Side-chain preferences of a nanobody against a GrpB family protein

A tryptophan in a helix near the N-terminus is the most distinctive residue of the site examined here, on a GrpB family protein from Eubacteriales. The target sequence, which may be one domain of that protein, is: MDSVAWNNYINFRDYLNTFTDKAKLYDSHKQKLALQFEDNRKIYTQRKQELINILLEEARLWRINT

The binder is a 120-residue nanobody (VHH) that starts as: QVQLVETGGGLVQAGGSLRLSCAASGNIFGIEPMGWFRQAPGKQRELVAAIFSDGNTDYADSVKGRFTISRDNTKGSVYLQMNSLKPEDTAVYYCAALQLGSSGRVYEYWGRGTQVTVSS

Predicted structure:
Amino acid sequence: MDSVAWNNYINFRDYLNTFTDKAKLYDSHKQKLALQFEDNRKIYTQRKQELINILLEEARLWRINT
Amino acid sequence: QVQLVETGGGLVQAGGSLRLSCAASGNIFGIEPMGWFRQAPGKQRELVAAIFSDGNTDYADSVKGRFTISRDNTKGSVYLQMNSLKPEDTAVYYCAALQLGSSGRVYEYWGRGTQVTVSS
């Protein structure tokens, strides 16, 4: 089965597990978003997805170039 | 730690329907995509359906139009409605999830599976 979207998340997993600094940055930004939008789950979810999408693309490019 | 538990499998005649449920328990913070996979005897495990944090879904070509994945984000539950079942849908169905942990590590969880058997 060729799920491009699922494979992108596998690349995301591998990327973050390989590069500890990226993983820490992601976690830190996520925590800041949770605090900033503590009373608005919809906005938090939207902003978290934007961050995830950036890292998904980084992970995709990393997989292609390695 | 996250535990995934599948329910709803069983024996059904061709043309019938089943609804699978996957309950996530434990520390469910940071679970992003969830999906259903299946493995028939002697075959490789394959993705059946996935649902992502943005609400998008993806399906194997063999199940499009027959299966529907859905998710209850408040409960950490994912469901698979299976209609118009065929004998070739016979497999163990597994729930899977990826979790973005607080340490920045990504964890992959699998349920124990539930048997779906479609008789002709």
């Amino acid at each position: 089965m060729d799920s491009v979207a699922w494979n992108n998340y596998i690349n995301f997993r591998d990327y973050l597990n390989t590069f500890t600094d990226k993983a820490k940055l992601y976690d830190s930004h996520k925590q800041k978003l949770a605090l900033q939008f503590e009373d608005n789950r919809k906005i938090y979810t939207q902003r978290k997805q934007e961050l995830i999408n950036i890292l998904l693309e980084e992970a995709r490019l990393w997989r292609i170039n390695t | 730690q996250v535990q995934l538990v599948e329910t709803g499998g069983g024996l059904v005649q061709a043309g019938g329907s089943l609804r699978l449920s996957c309950a996530a328990s434990g520390n469910i913070f940071g679970i992003e995509p969830m999906g259903w996979f299946r493995q028939a005897p002697g075959k490789q495990r394959e993705l059946v359906a996935a649902i992502f944090s943005d609400g998008n879904t993806d399906y194997a070509d063999s199940v499009k139009g027959r299966f529907t994945i859905s998710r209850d984000n408040t409960k950490g539950s994912v469901y698979l409605q299976m209609n118009s079942l065929k004998p070739e849908d016979t497999a163990v169905y597994y729930c899977a999830a990826l979790q973005l942990g607080s340490s920045g590590r990504v964890y992959e969880y699998w349920g124990r599976g539930t048997q779906v058997t479609v008789s002709s």

All structures and all changes in binding come from computation, and none has been checked by measurement. Residues are numbered sequentially along each chain, not by an antibody scheme. Each step mutates the baseline, meaning the best design so far, and is compared with it.

The first step is L100I, in CDR3. The starting design has no reliable placement on the target, so Leu100 has no assignable contacts. Versus this baseline, L100I is predicted to bind better, and it is kept. Ile100 rests against the target's Phe12 and Tyr26. Isoleucine branches closer to the backbone than leucine, a shape that may suit this aromatic patch and steady the loop.

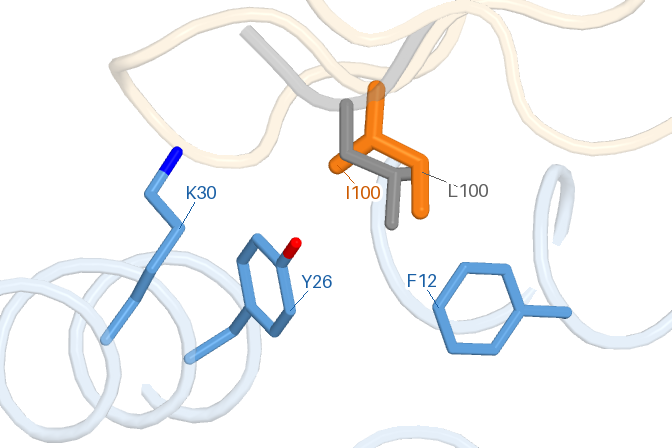
L100I near target Phe12, Tyr26 and Lys30, with the old side chain in gray, the new one in orange and target residues in blue. Only one of the repeated predictions is pictured each time, with dashes for its possible hydrogen bonds; the text goes by what most predictions agree on, which may be fewer bonds.

P33Y replaces a CDR1 proline that lies against the target's Trp6 and Tyr9. When it is modeled, the complex is destabilized, and the baseline stands. The variant has no dependable binding geometry. Proline offers a compact nonpolar ring and restrains the backbone, and tyrosine probably does neither job as well here.

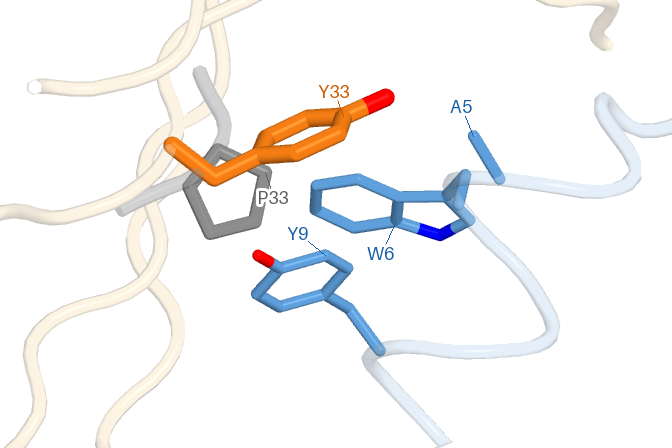
P33Y beside target Ala5, Trp6 and Tyr9.

L98R+R105Y alters two CDR3 residues: Leu98 contacts the target's Tyr9 and Ile10, while Arg105 only grazes its Asn17. This variant's predicted binding is far weaker than that of the baseline, and it is dropped. No convincing complex emerges. A charge on the nonpolar surface under position 98 is a plausible cause, although this step cannot separate the two mutations.

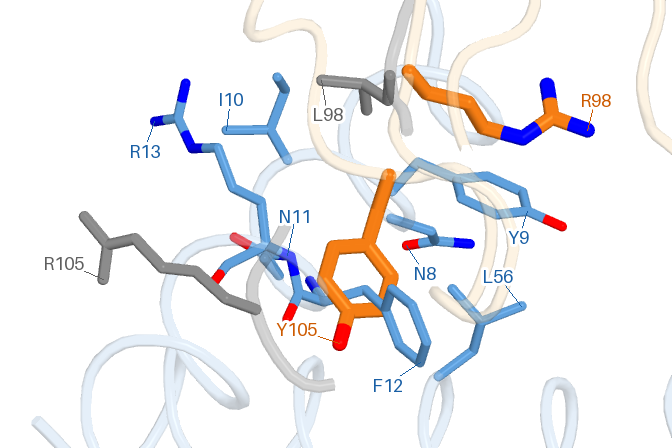
L98R+R105Y laid onto the earlier design's pose, with target residues including Tyr9, Ile10 and Arg13.

L98G+S102D changes the same leucine along with CDR3 Ser102, which sits at the edge of the target's Asp27 and Lys30. The change is predicted to hurt binding severely and is discarded. The nanobody's position becomes uncertain. Glycine leaves no side chain to cover Tyr9 and Ile10, and the new aspartate could be repelled by Asp27, so either may contribute.

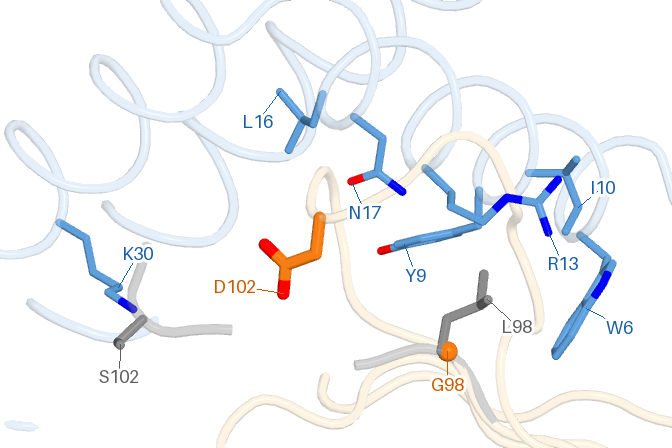
L98G+S102D laid onto the earlier design's pose, with target residues including Tyr9, Ile10 and Lys30.

P33E+G35D falls in CDR1, where Pro33 meets the target's Trp6 and Tyr9 and Gly35 just reaches Trp6. In the calculation, the pair appears to compromise binding heavily, so it is not kept. The model offers no trustworthy interface. Two carboxylates beside the tryptophan would be costly to strip of water, which may explain their joint effect.

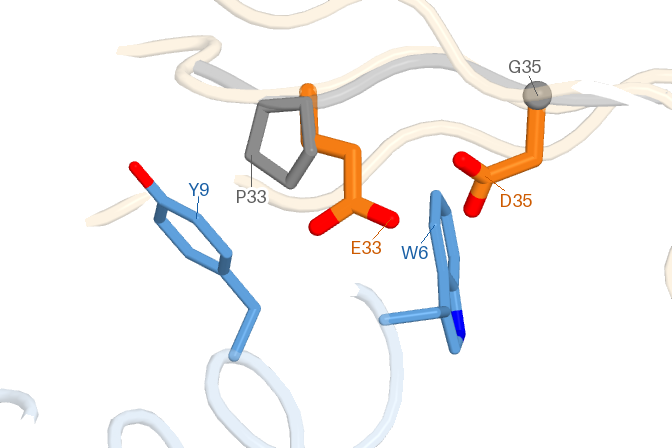
P33E+G35D laid onto the earlier design's pose, near target Trp6 and Tyr9.

V106I+E108W acts further along CDR3. Val106 nestles against the target's Phe12, Arg13 and Leu16 and makes a backbone hydrogen bond to its Asn17, while Glu108 forms a salt bridge with Arg13. The pair greatly weakens the predicted interaction and is set aside. No binding mode is well defined. Tryptophan cannot replace the charge pairing, and isoleucine may crowd the space that valine fills, but their shares are unknown.

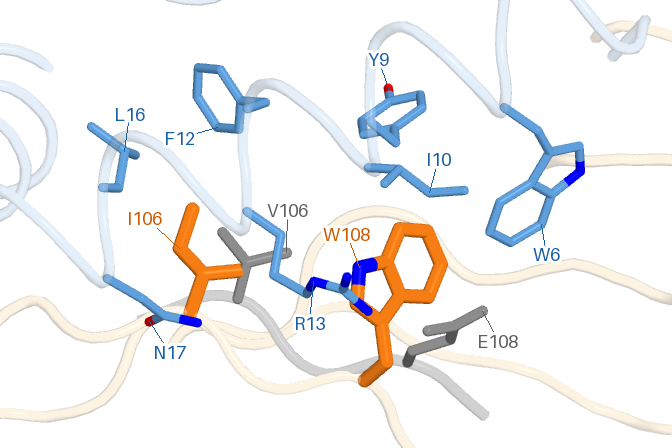
V106I+E108W with target residues including Phe12, Arg13, Leu16 and Asn17.

R105Y is next made alone, replacing the arginine that skims the target's Asn17. Versus the baseline, it is predicted to bind better, and it joins L100I. Tyr105 lies more fully against Asn17, perhaps because a rigid, flat ring covers an amide more readily than a flexible chain does. The result points to L98R as the likely problem in the earlier pair.

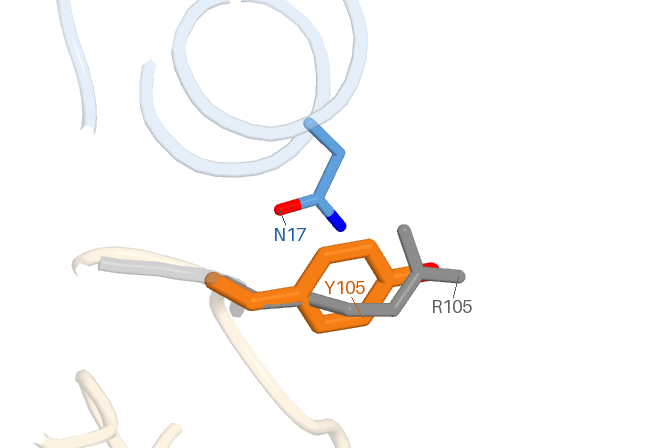
R105Y beside target Asn17.

L98F+S102R revisits CDR3 Leu98, now in contact with the target's Tyr9, and Ser102, still marginal to Asp27 and Lys30. With both mutations modeled, the complex is stabilized, and both are carried forward. Phe98 spans the target's Trp6, Tyr9, Ile10 and Arg13, whereas Arg102 remains in slight contact with the same neighbors as the serine. The broader coverage makes the ring the likelier contributor, though this step does not isolate it.

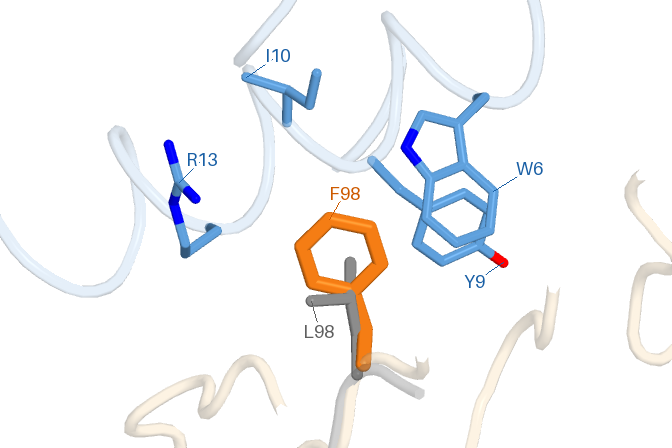
L98F among target Trp6, Tyr9, Ile10 and Arg13.

E32M+E108D changes two binder glutamates: Glu32 in CDR1 leans on the target's Tyr9, and Glu108 pairs with its Arg13. Binding of this variant is computed to be much weaker than that of the baseline, which is retained. The complex cannot be modeled with confidence. Methionine removes one charge and aspartate shortens the reach of the other, and either could matter.

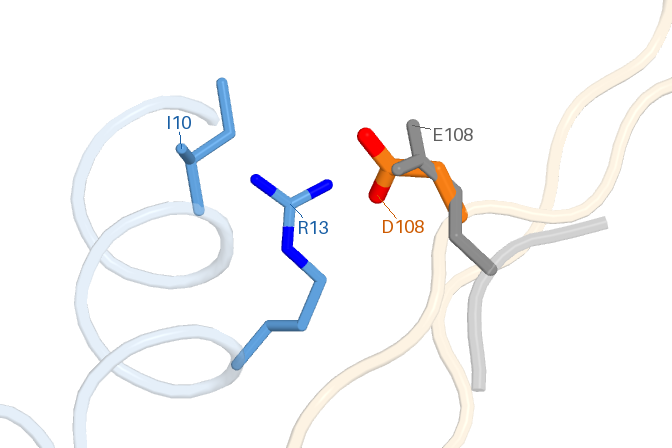
E108D laid onto the earlier design's pose, near target Ile10 and Arg13.

F29Y+E32M stays within CDR1, where Phe29 brushes the target's Lys48 and Glu32 rests on Tyr9. The change is expected to hurt binding badly and is not adopted. The nanobody again lacks a reliable placement. E32M is common to this step and the previous one, which casts suspicion on it without proving the case.

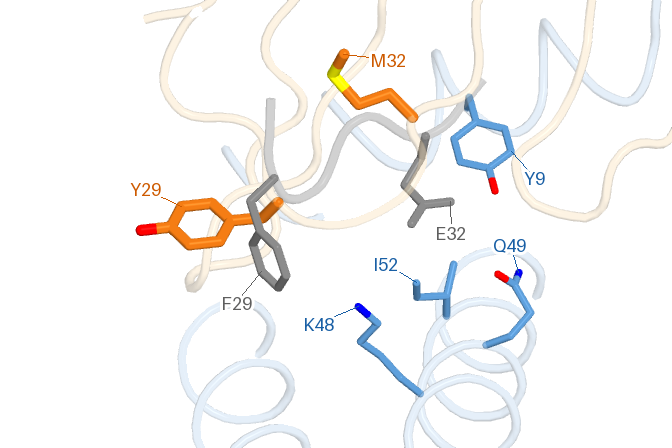
F29Y+E32M laid onto the earlier design's pose, near target Tyr9, Lys48, Gln49 and Ile52.

F29Y+Y59V combines the same replacement of Phe29, near the target's Lys48, with one at CDR2 Tyr59, which has no persistent target contact. In the prediction, the pair appears to boost binding, and both mutations enter the baseline. Tyr29 makes a hydrogen bond to the target's Lys30, and Val59 likewise has no lasting contact. The added hydroxyl is a reasonable explanation, but an indirect effect of Val59 cannot be excluded.

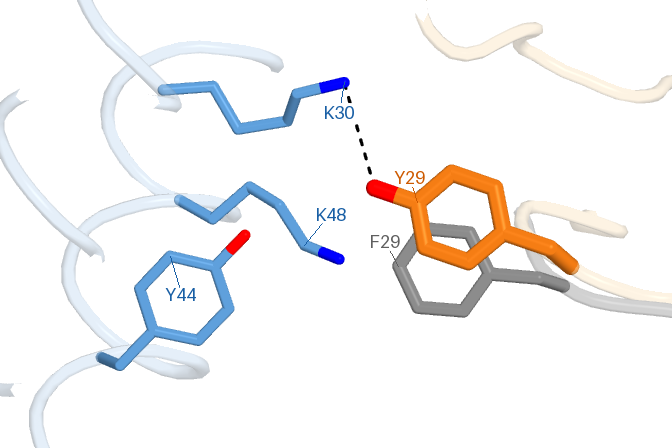
F29Y near target Lys30, Tyr44 and Lys48.

D58R+Y105R replaces CDR2 Asp58, which touches and hydrogen-bonds to the target's Ser3, and restores arginine where Tyr105 lies on Asn17. The pair sharply weakens the modeled interaction and is rejected. Arg58 only brushes the target's Ala5, while Arg105 keeps contact with Asn17. Elsewhere, binder Glu32 gains a salt bridge with target Lys48 and binder Asp54 meets Gln49, but binder Ala60 leaves Met1 and Arg102 loses a backbone hydrogen bond to Lys30. Losing the Ser3 anchor may shift the nanobody, and undoing R105Y probably adds to the cost.

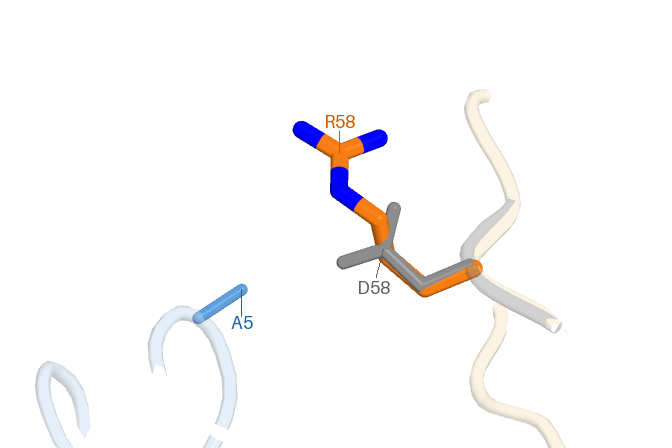
D58R near target Ala5, with the old binder laid onto the new pose.

F98L returns leucine to the position where Phe98 covers the target's Trp6, Tyr9, Ile10 and Arg13. Versus the baseline, it is predicted to bind worse, so phenylalanine stays. Leu98 holds on to Tyr9 alone. This single mutation isolates the benefit of the ring, which probably comes from filling more of the surface along the helix.

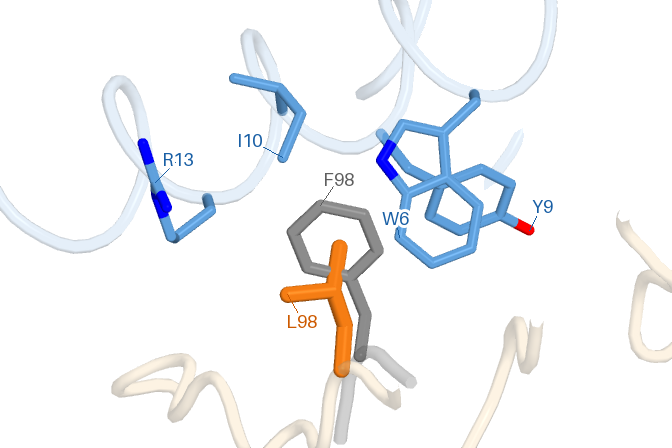
F98L among target Trp6, Tyr9, Ile10 and Arg13.

E32M is then made alone, in a baseline where Glu32 only lightly touches the target's Tyr9, Gln49 and Ile52. When it is modeled, the complex is strongly destabilized, and the glutamate is kept. No credible arrangement is found, so this mutation may suffice to explain both earlier pairs that contain it. Such light contacts do not account for the size of the effect, although attraction to the target's Lys48 could play a part.

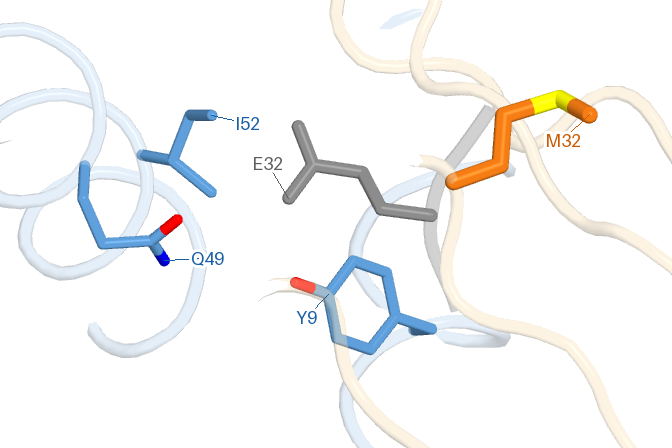
E32M laid onto the earlier design's pose, near target Tyr9, Gln49 and Ile52.

P33A puts a small side chain in place of the proline on the target's Trp6 and Tyr9. The variant's predicted binding is far weaker than that of the baseline, and it is discarded. Ala33 keeps Tyr9 but loses Trp6. The binder's Glu32 and Asp54 gain contacts with Lys48 and Gln49, while its Ala60, Ile100 and Arg102 lose theirs with Met1, Ile52 and Lys30, respectively. Small size is evidently not enough, and the proline ring may help position the wider interface.

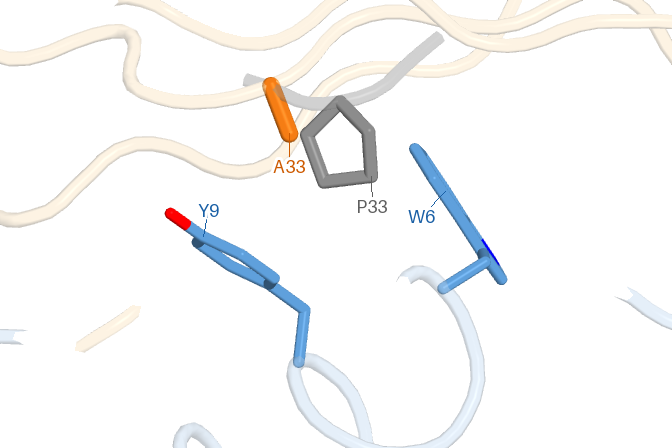
P33A beside target Trp6 and Tyr9.

P33R places a long, positively charged side chain against the same Trp6 and Tyr9. The change is predicted to hurt binding greatly, and proline remains. The variant has no well-supported position on the target. With aromatic, acidic, small and basic replacements all faring worse, the preference seems specific to proline's shape or rigidity.

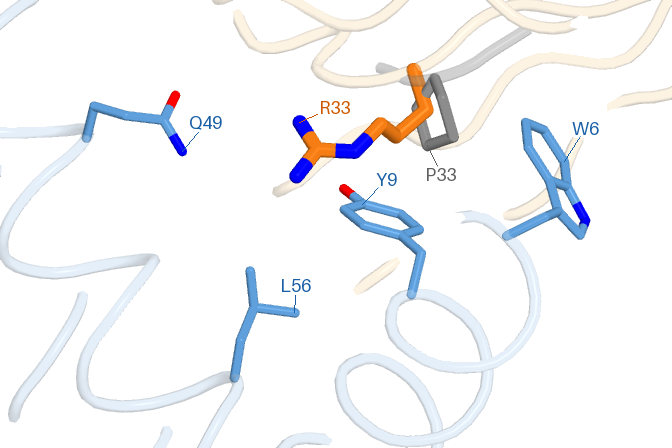
P33R near target Trp6, Tyr9, Gln49 and Leu56.

F98L+E108D changes two binder residues that meet the target's Arg13: Phe98, which also covers Trp6, Tyr9 and Ile10, and the salt-bridging Glu108. By the calculation, the pair appears to compromise binding severely, more than F98L alone, and it is dropped. Leu98 touches only Tyr9, while Asp108 keeps the salt bridge and lies against Arg13. The binder's Tyr29 and Asp54 gain packing with Lys30 and Gln49, but its Ile100, Arg102 and Val106 lose contacts with Ile52, Lys30 and Phe12, respectively. The shorter acid may preserve the charge pair only by pulling CDR3 out of place.

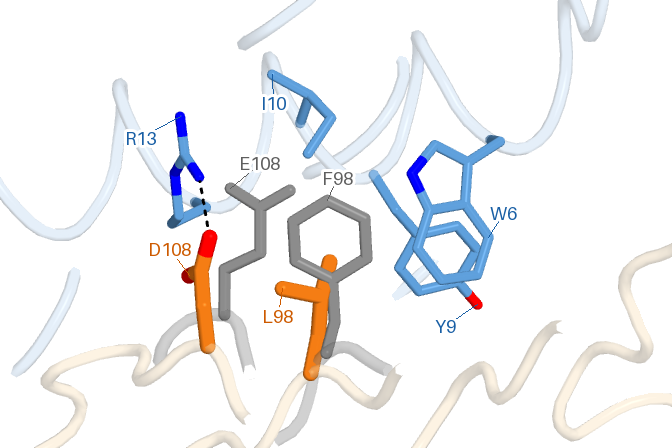
F98L+E108D with target Trp6, Tyr9, Ile10 and Arg13.

The best design overall is F29Y+Y59V+L98F+L100I+S102R+R105Y. It has a confidently modeled interface and is predicted to bind far better than the start. Its sequence is: QVQLVETGGGLVQAGGSLRLSCAASGNIYGIEPMGWFRQAPGKQRELVAAIFSDGNTDVADSVKGRFTISRDNTKGSVYLQMNSLKPEDTAVYYCAAFQIGRSGYVYEYWGRGTQVTVSS

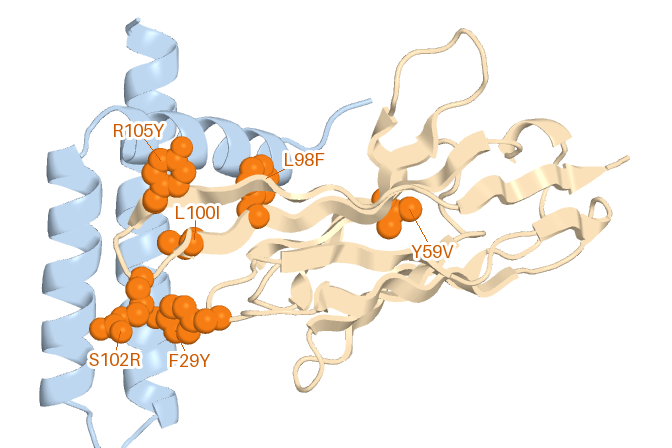
The whole final complex, with the target in pale blue, the binder in pale orange and side chains that differ from the start as orange spheres.

Against this target, the predictions favor close nonpolar coverage of Trp6 and Tyr9. The binder supplies it through proline at 33 and phenylalanine at 98, supported by Phe37, Ala50, Phe52 and Ala96, which are never varied. They also favor isoleucine at 100, against the target's Phe12, Tyr26 and Ile52, and tyrosine at 105, against its Asn17. Binder Val106 covers Phe12, Arg13 and Leu16, though it is never tested alone.

Around this core, the models favor glutamate at binder position 108 to pair with the target's Arg13, and glutamate over methionine at 32 despite its sparse contacts. Hydrogen bonds run from binder Asp58 to Ser3, from Ser53 to Gln49, and from Tyr29 and the Arg102 backbone to Lys30, but their separate contributions are unresolved. The predictions argue against replacing Pro33, shrinking residue 98, putting charges on the aromatic patch, shortening Glu108 and probably reversing the charge at 58. A new salt bridge at the rim is not expected to make up for contacts lost across the rest of the interface.